An arginine on a helix of the target, bacterial adenosylmethionine decarboxylase, marks this site, with acidic residues on one side and a hydrophobic helical patch on the other. The binder is an antibody Fv. All structures and outcomes here are computed predictions, not measurements.

Target: MNKKSYFGPHLMLDLSECDQERISDLDFIFSFLNTLPDKIGMTKITQPYVFPYTGKIPEDKGITGFVVIAESHLSIHTFVDKGYAFVDLFSCKPFDTDMARDLIVGAFSSLKPEVYMVERGTGFPRDIYGAQVTA

Starting Fv: VH: EVQLVESGAEVKKPGSSVKVSCKASGGSFSAYEISWVRQAPGQGLEWMGRILPFLQYARYAQKFQGRVTITADESTSTAYMELSSLRSEDTAVYYCARDLIGPYTLTLGYWGQGTTVTVSS VL: QSALTQPASVSGSLGQSVTISCTGTSSNIGLYRYVSWYQQHPGKAPNLMIYDSNRASGVSNRFSGSKSGNTASLTISGLQAEDEADYYCSSLDRSYYTVFGGGTKLTVL

H: and L: mark the binder's heavy and light chains, and unprefixed residues are the target's. Numbering is sequential along each chain. The reference is the best design so far.

## Trial 1

H:Leu55Val/L:Tyr34Met changes a CDR-H2 leucine lying against Phe28 and Thr35, and a CDR-L1 tyrosine on Leu111. With both in place, predicted binding is far weaker than for the reference. No reliable pose emerges, so lost hydrophobic contact is only a guess.

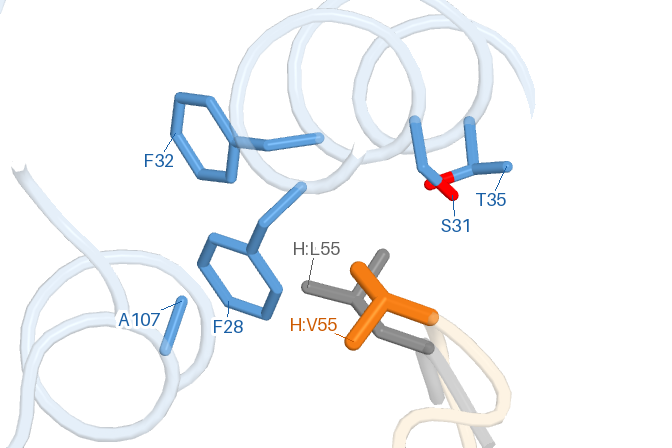
H:Leu55Val near Phe28 and Thr35, with the old side chain gray, the new orange and target residues blue. Here and below, any dashes link polar atoms that lie close in one sampled model; only those that persist from model to model count as bonds in the text.

## Trial 2

H:Leu52Met/H:Tyr104Val replaces a leucine on Gly106 and Ala107, and a CDR-H3 tyrosine that hydrogen-bonds to Arg101 and Asp102 and touches Val105 and Pro113. If tested, the pair should come out behind the reference. Methionine keeps the leucine's partners while valine loses the tyrosine's, though either change could be responsible.

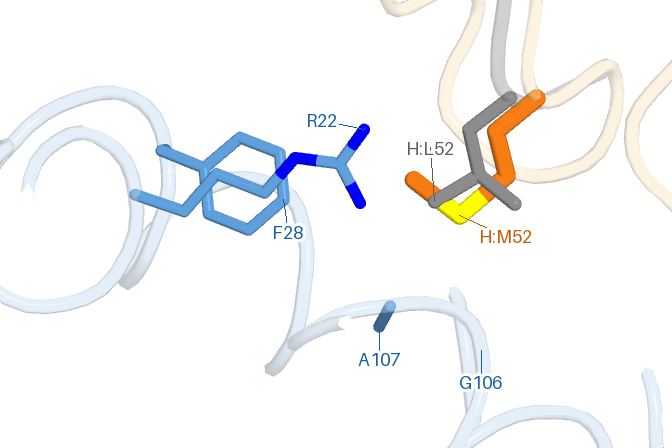
H:Leu52Met beside Gly106 and Ala107.

## Trial 3

The changes are H:Tyr104Thr/L:Tyr32His/L:Arg33Lys/L:Tyr96Arg. H:Tyr104 has the contacts just described, and L:Tyr32 has no steady partner. L:Arg33 pairs with Glu17 and touches Leu111, while L:Tyr96 in CDR-L3 bonds to the Glu17 backbone and meets Cys18, Asp19 and Ser109.

The model expects binding to rise, and this becomes the reference. L:Arg96 hydrogen-bonds to the backbones of Glu17, Cys18 and Ser109, and L:His32 reaches Leu111. Arginine's multiple donors suit exposed loop carbonyls, perhaps outweighing the contacts lost at H:104 and L:33.

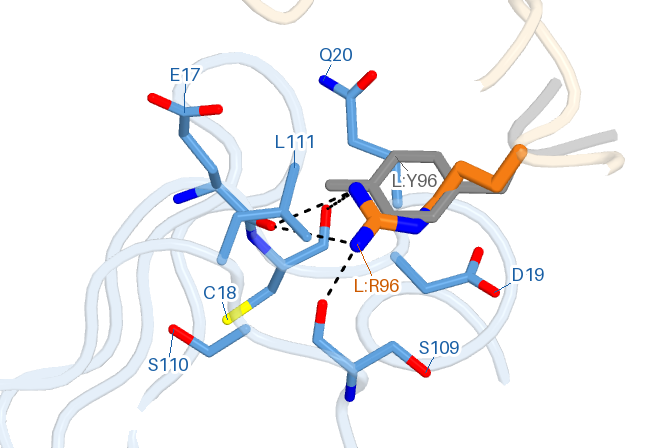
L:Tyr96Arg among Glu17, Cys18 and Ser109.

## Trial 4

In H:Tyr32His/H:Phe54Met/H:Ile101Lys/H:Thr105Val, the outgoing tyrosine bonds to Asp102, and the phenylalanine rests on Thr35, Lys39, Leu103 and Ala107. The isoleucine is unengaged, and the threonine grazes Leu111. Between reference and variant, the better predicted binder is the reference. H:Met54 still occupies the patch and H:Val105 meets Ser109, but H:His32 loses the Asp102 bond, a plausible cost.

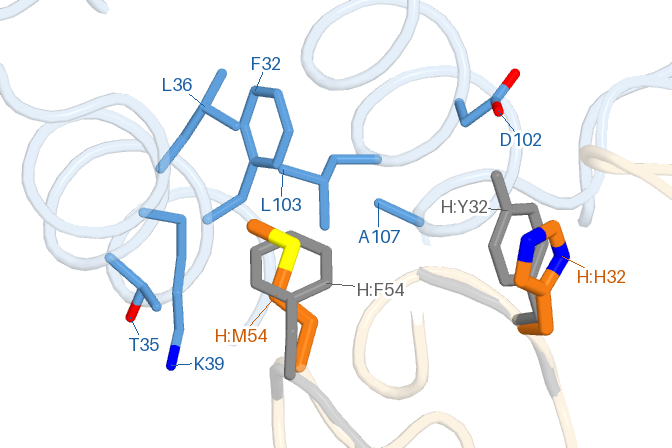
H:Phe54Met/H:Tyr32His with Thr35, Asp102 and Leu103.

## Trial 5

H:Leu52Lys/H:Tyr57Lys/L:Asp52Thr alters the leucine over Gly106 and Ala107, a tyrosine against Arg22 and Phe28, and an aspartate without steady contact. Adding these should make binding much weaker. The complex cannot be placed with confidence; putting lysines into packed positions near Arg22 is probably unfavorable.

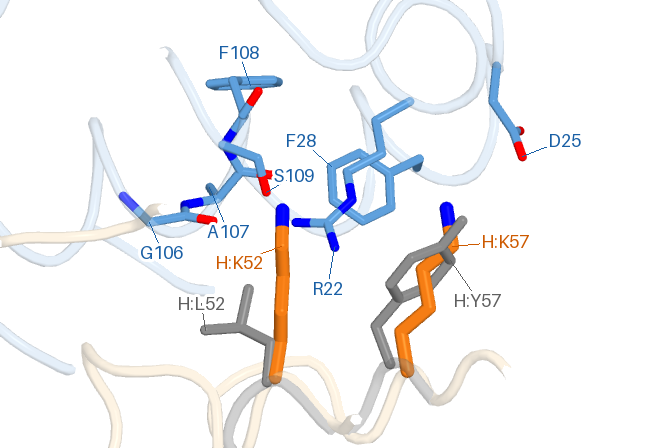
H:Leu52Lys/H:Tyr57Lys laid onto the earlier pose, near Arg22, Phe28 and Gly106.

## Trial 6

H:Glu33Asn/H:Gly102Met/H:Pro103Leu/L:Arg96Leu replaces Arg22's salt-bridge partner, an unengaged glycine, a proline on Pro113 and the backbone-binding arginine. With these in place, modelled binding is far weaker. Without a dependable pose, lost polar contacts and a reshaped CDR-H3 both remain possible causes.

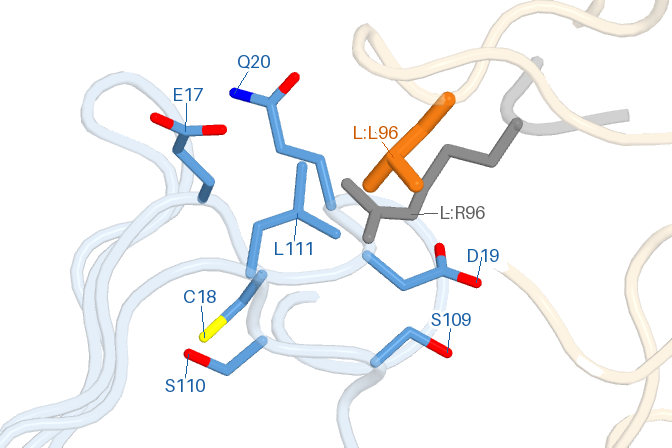
L:Arg96Leu near Glu17, Cys18 and Ser109.

## Trial 7

L:Asp52Thr/L:Arg96Gln changes the unengaged CDR-L2 aspartate and the arginine bridging Glu17, Cys18 and Ser109. This variant should finish behind the reference. L:Thr52 stays off the target and glutamine merely touches Asp19, which points to the missing backbone bonds.

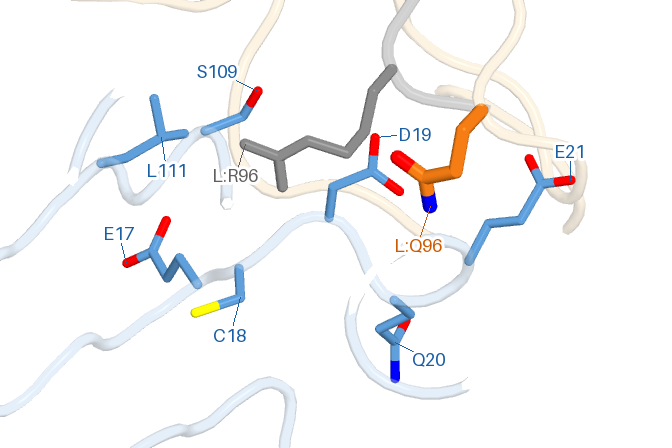
L:Arg96Gln beside Asp19 and Ser109.

## Trial 8

H:Phe54Lys/L:Asp52Pro exchanges the ring on Thr35, Lys39, Leu103 and Ala107, along with that same aspartate. The model expects binding to fall sharply, and settles on no pose. Lysine probably suits a greasy patch beside Lys39 poorly, although proline might also distort CDR-L2.

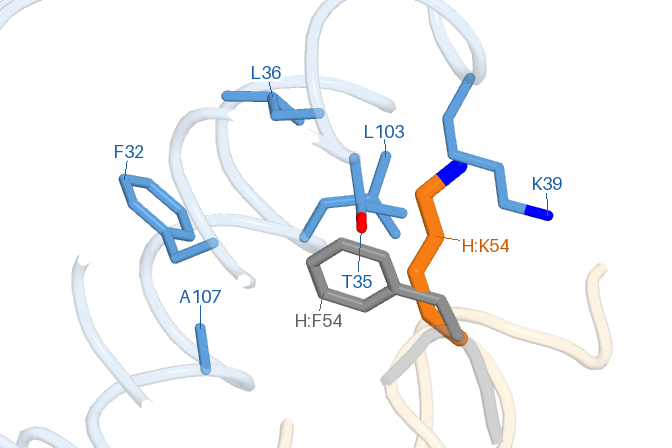
H:Phe54Lys laid onto the earlier pose, near Lys39 and Leu103.

## Trial 9

H:Phe54Tyr/H:Pro103Tyr/H:Thr104Tyr involves the same ring, the proline on Pro113 and a threonine lacking steady contact. Of the two designs, the better predicted binder is the variant, which becomes the reference. H:Tyr54 stays in the patch and hydrogen-bonds to the Leu103 backbone, H:Tyr103 covers Arg101, Pro113 and Val115, and H:Tyr104 finds no lasting partner. The new bond and the broader packing may both contribute.

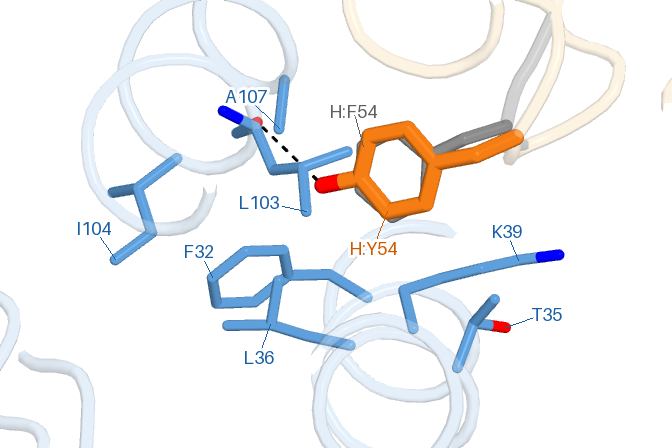
H:Phe54Tyr among Thr35, Lys39 and Leu103.

## Trial 10

H:Tyr54Met/L:Arg96His swaps two backbone-binding residues, one at Leu103 and the other at Glu17, Cys18 and Ser109. Adding the pair should weaken binding greatly. Both replacements still pack, but of those bonds only the one to Glu17 survives. A new bond from H:Thr105 to the Ser109 backbone apparently cannot compensate.

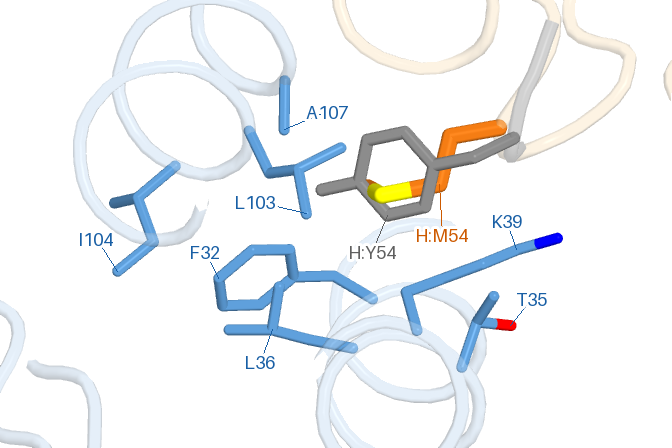
H:Tyr54Met near Phe32, Lys39 and Leu103.

## Trial 11

H:Tyr103Lys/L:Arg94Ser replaces the tyrosine over Arg101, Pro113 and Val115, and an unengaged CDR-L3 arginine. With these in place, predicted binding is stronger, and the variant becomes the reference. Neither new residue holds the target, but H:Tyr104 now bonds to Arg101 and meets Val105. The benefit may be indirect, with CDR-H3 settling differently.

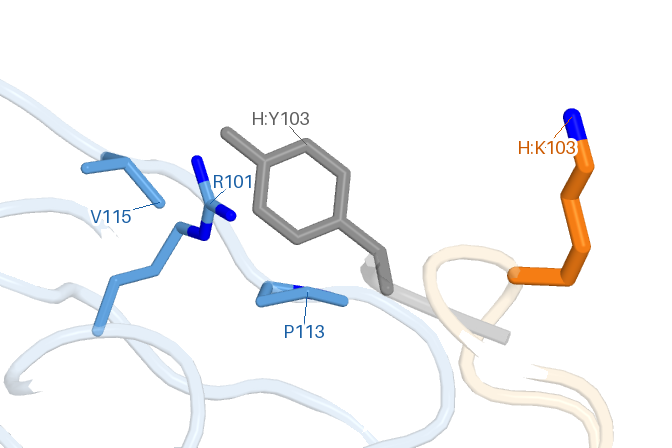
H:Tyr103Lys with Arg101, Pro113 and Val115.

## Trial 12

H:Tyr32Asn/L:Leu92Val/L:Arg96Gln changes Asp102's CDR-H1 partner, a leucine grazing Leu111 and the bridging arginine. If tested, it should land far behind the reference. Glutamine bonds to the Glu17 and Cys18 backbones but misses Ser109, asparagine leaves Asp102, and H:Tyr104 loses contacts. These losses probably add up.

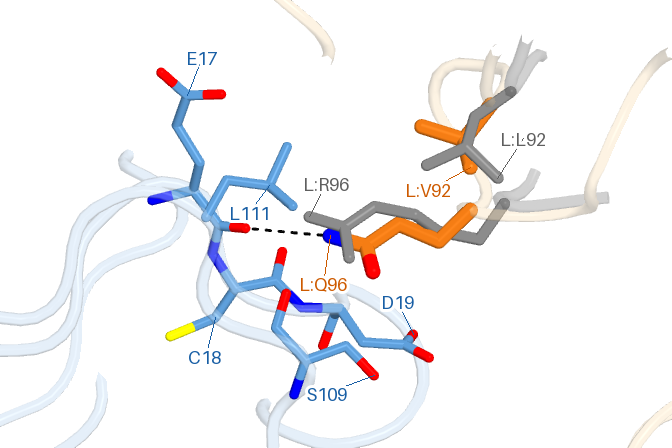
L:Arg96Gln/L:Leu92Val near Glu17, Ser109 and Leu111.

## Trial 13

H:Tyr54Trp/L:Arg96Tyr replaces the tyrosine bonded to Leu103 and the arginine bridging the loops. The model expects binding to hold about level, and the reference stays. Tryptophan keeps the Leu103 bond and adds Phe32 and Leu36, while tyrosine keeps the Glu17 bond and lies across both loops. Extra packing may offset the lost hydrogen bonds.

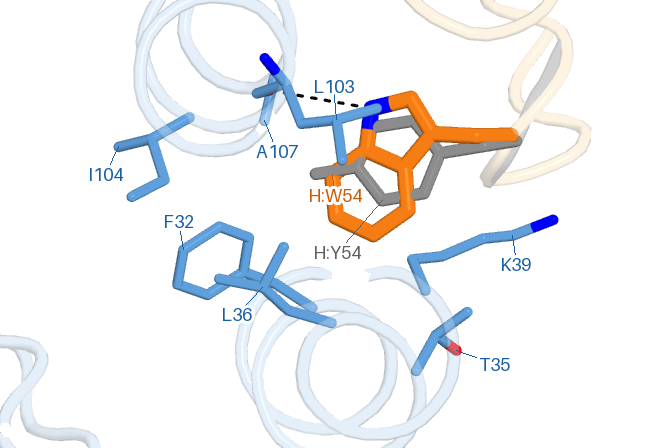
H:Tyr54Trp among Phe32, Leu36 and Leu103.

## Trial 14

H:Tyr32Phe/H:Tyr57Leu alters the tyrosine bonded to Asp102 and the one against Arg22 and Phe28. Of the two designs, the reference is predicted to bind better. Both replacements retain their neighbours, but phenylalanine lacks the hydroxyl for Asp102, likely part of the cost.

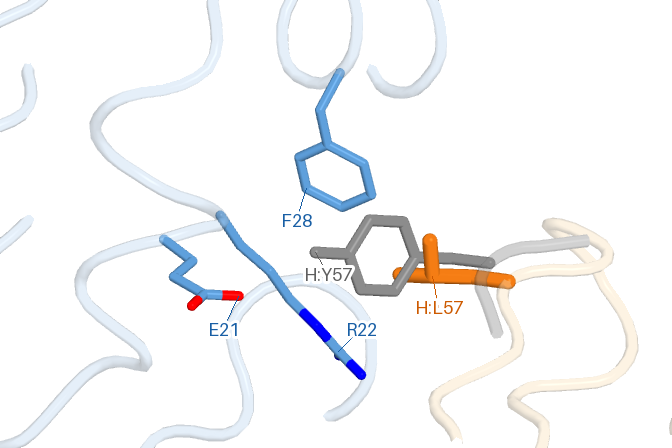
H:Tyr57Leu beside Arg22 and Phe28.

## Trial 15

H:Leu52Val/L:Lys33Gln/L:Arg96Ile changes the leucine on Gly106 and Ala107, an unengaged lysine and the bridging arginine. Adding these should make binding far weaker. Valine scarcely reaches the target, isoleucine meets only Glu21, and H:Tyr104 loses contacts. Short, branched side chains seem unable to span these gaps.

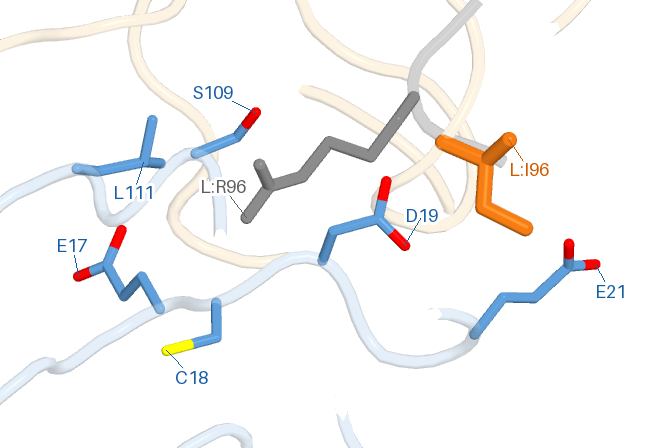
L:Arg96Ile near Glu17, Glu21 and Ser109.

## Trial 16

H:Tyr57Val/L:Leu92Met/L:Arg96Met replaces the ring on Arg22 and Phe28, the leucine skimming Leu111 and the bridging arginine. With these in place, computed binding is much weaker. Valine retains only Phe28, and L:Met96 only Asp19, suggesting that length without hydrogen-bond donors is insufficient at L:96.

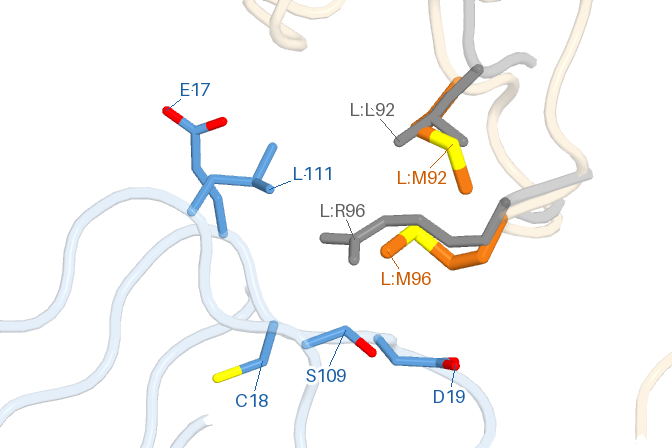
L:Arg96Met/L:Leu92Met near Asp19 and Leu111.

## The final design

The best design comes from trial 11: VH: EVQLVESGAEVKKPGSSVKVSCKASGGSFSAYEISWVRQAPGQGLEWMGRILPYLQYARYAQKFQGRVTITADESTSTAYMELSSLRSEDTAVYYCARDLIGKYTLTLGYWGQGTTVTVSS VL: QSALTQPASVSGSLGQSVTISCTGTSSNIGLHKYVSWYQQHPGKAPNLMIYDSNRASGVSNRFSGSKSGNTASLTISGLQAEDEADYYCSSLDSSRYTVFGGGTKLTVL

It carries H:Phe54Tyr/H:Pro103Lys/L:Tyr32His/L:Arg33Lys/L:Arg94Ser/L:Tyr96Arg. Its interface is confidently modelled, and its predicted binding is far better than the starting design's.

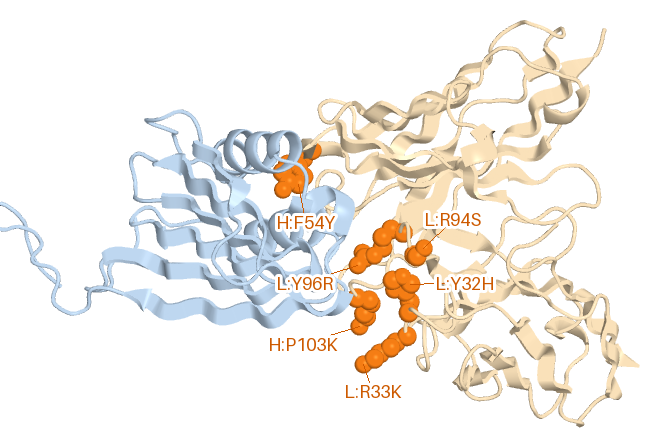
The final complex, target pale blue and binder pale orange, with changed side chains as orange spheres.

## What this target wants

Since changes always come in groups, individual roles are inferred. The predictions favor side chains that combine packing with hydrogen bonds to the target's backbone. At H:54, that means an aromatic donor for Leu103, tyrosine or perhaps tryptophan. At L:96, it means arginine joining Glu17 and Cys18 to Ser109, though tyrosine keeps pace when paired with H:Trp54.

Around these, the favored designs keep H:Tyr32 on Asp102, H:Leu52 on Gly106 and Ala107, H:Leu55 and H:Tyr57 on Phe28, and L:Tyr34 on Leu111. The best also engages Arg101 and Asp102 through H:Tyr104. Its salt bridges link H:Glu33 to Arg22, H:Arg59 to Asp19 and Glu21, and H:Glu74 to Lys39.

The predictions argue against lysines or smaller side chains at the CDR-H2 packing positions, losing the hydroxyl at H:32, and aliphatic residues or shorter polar ones at L:96.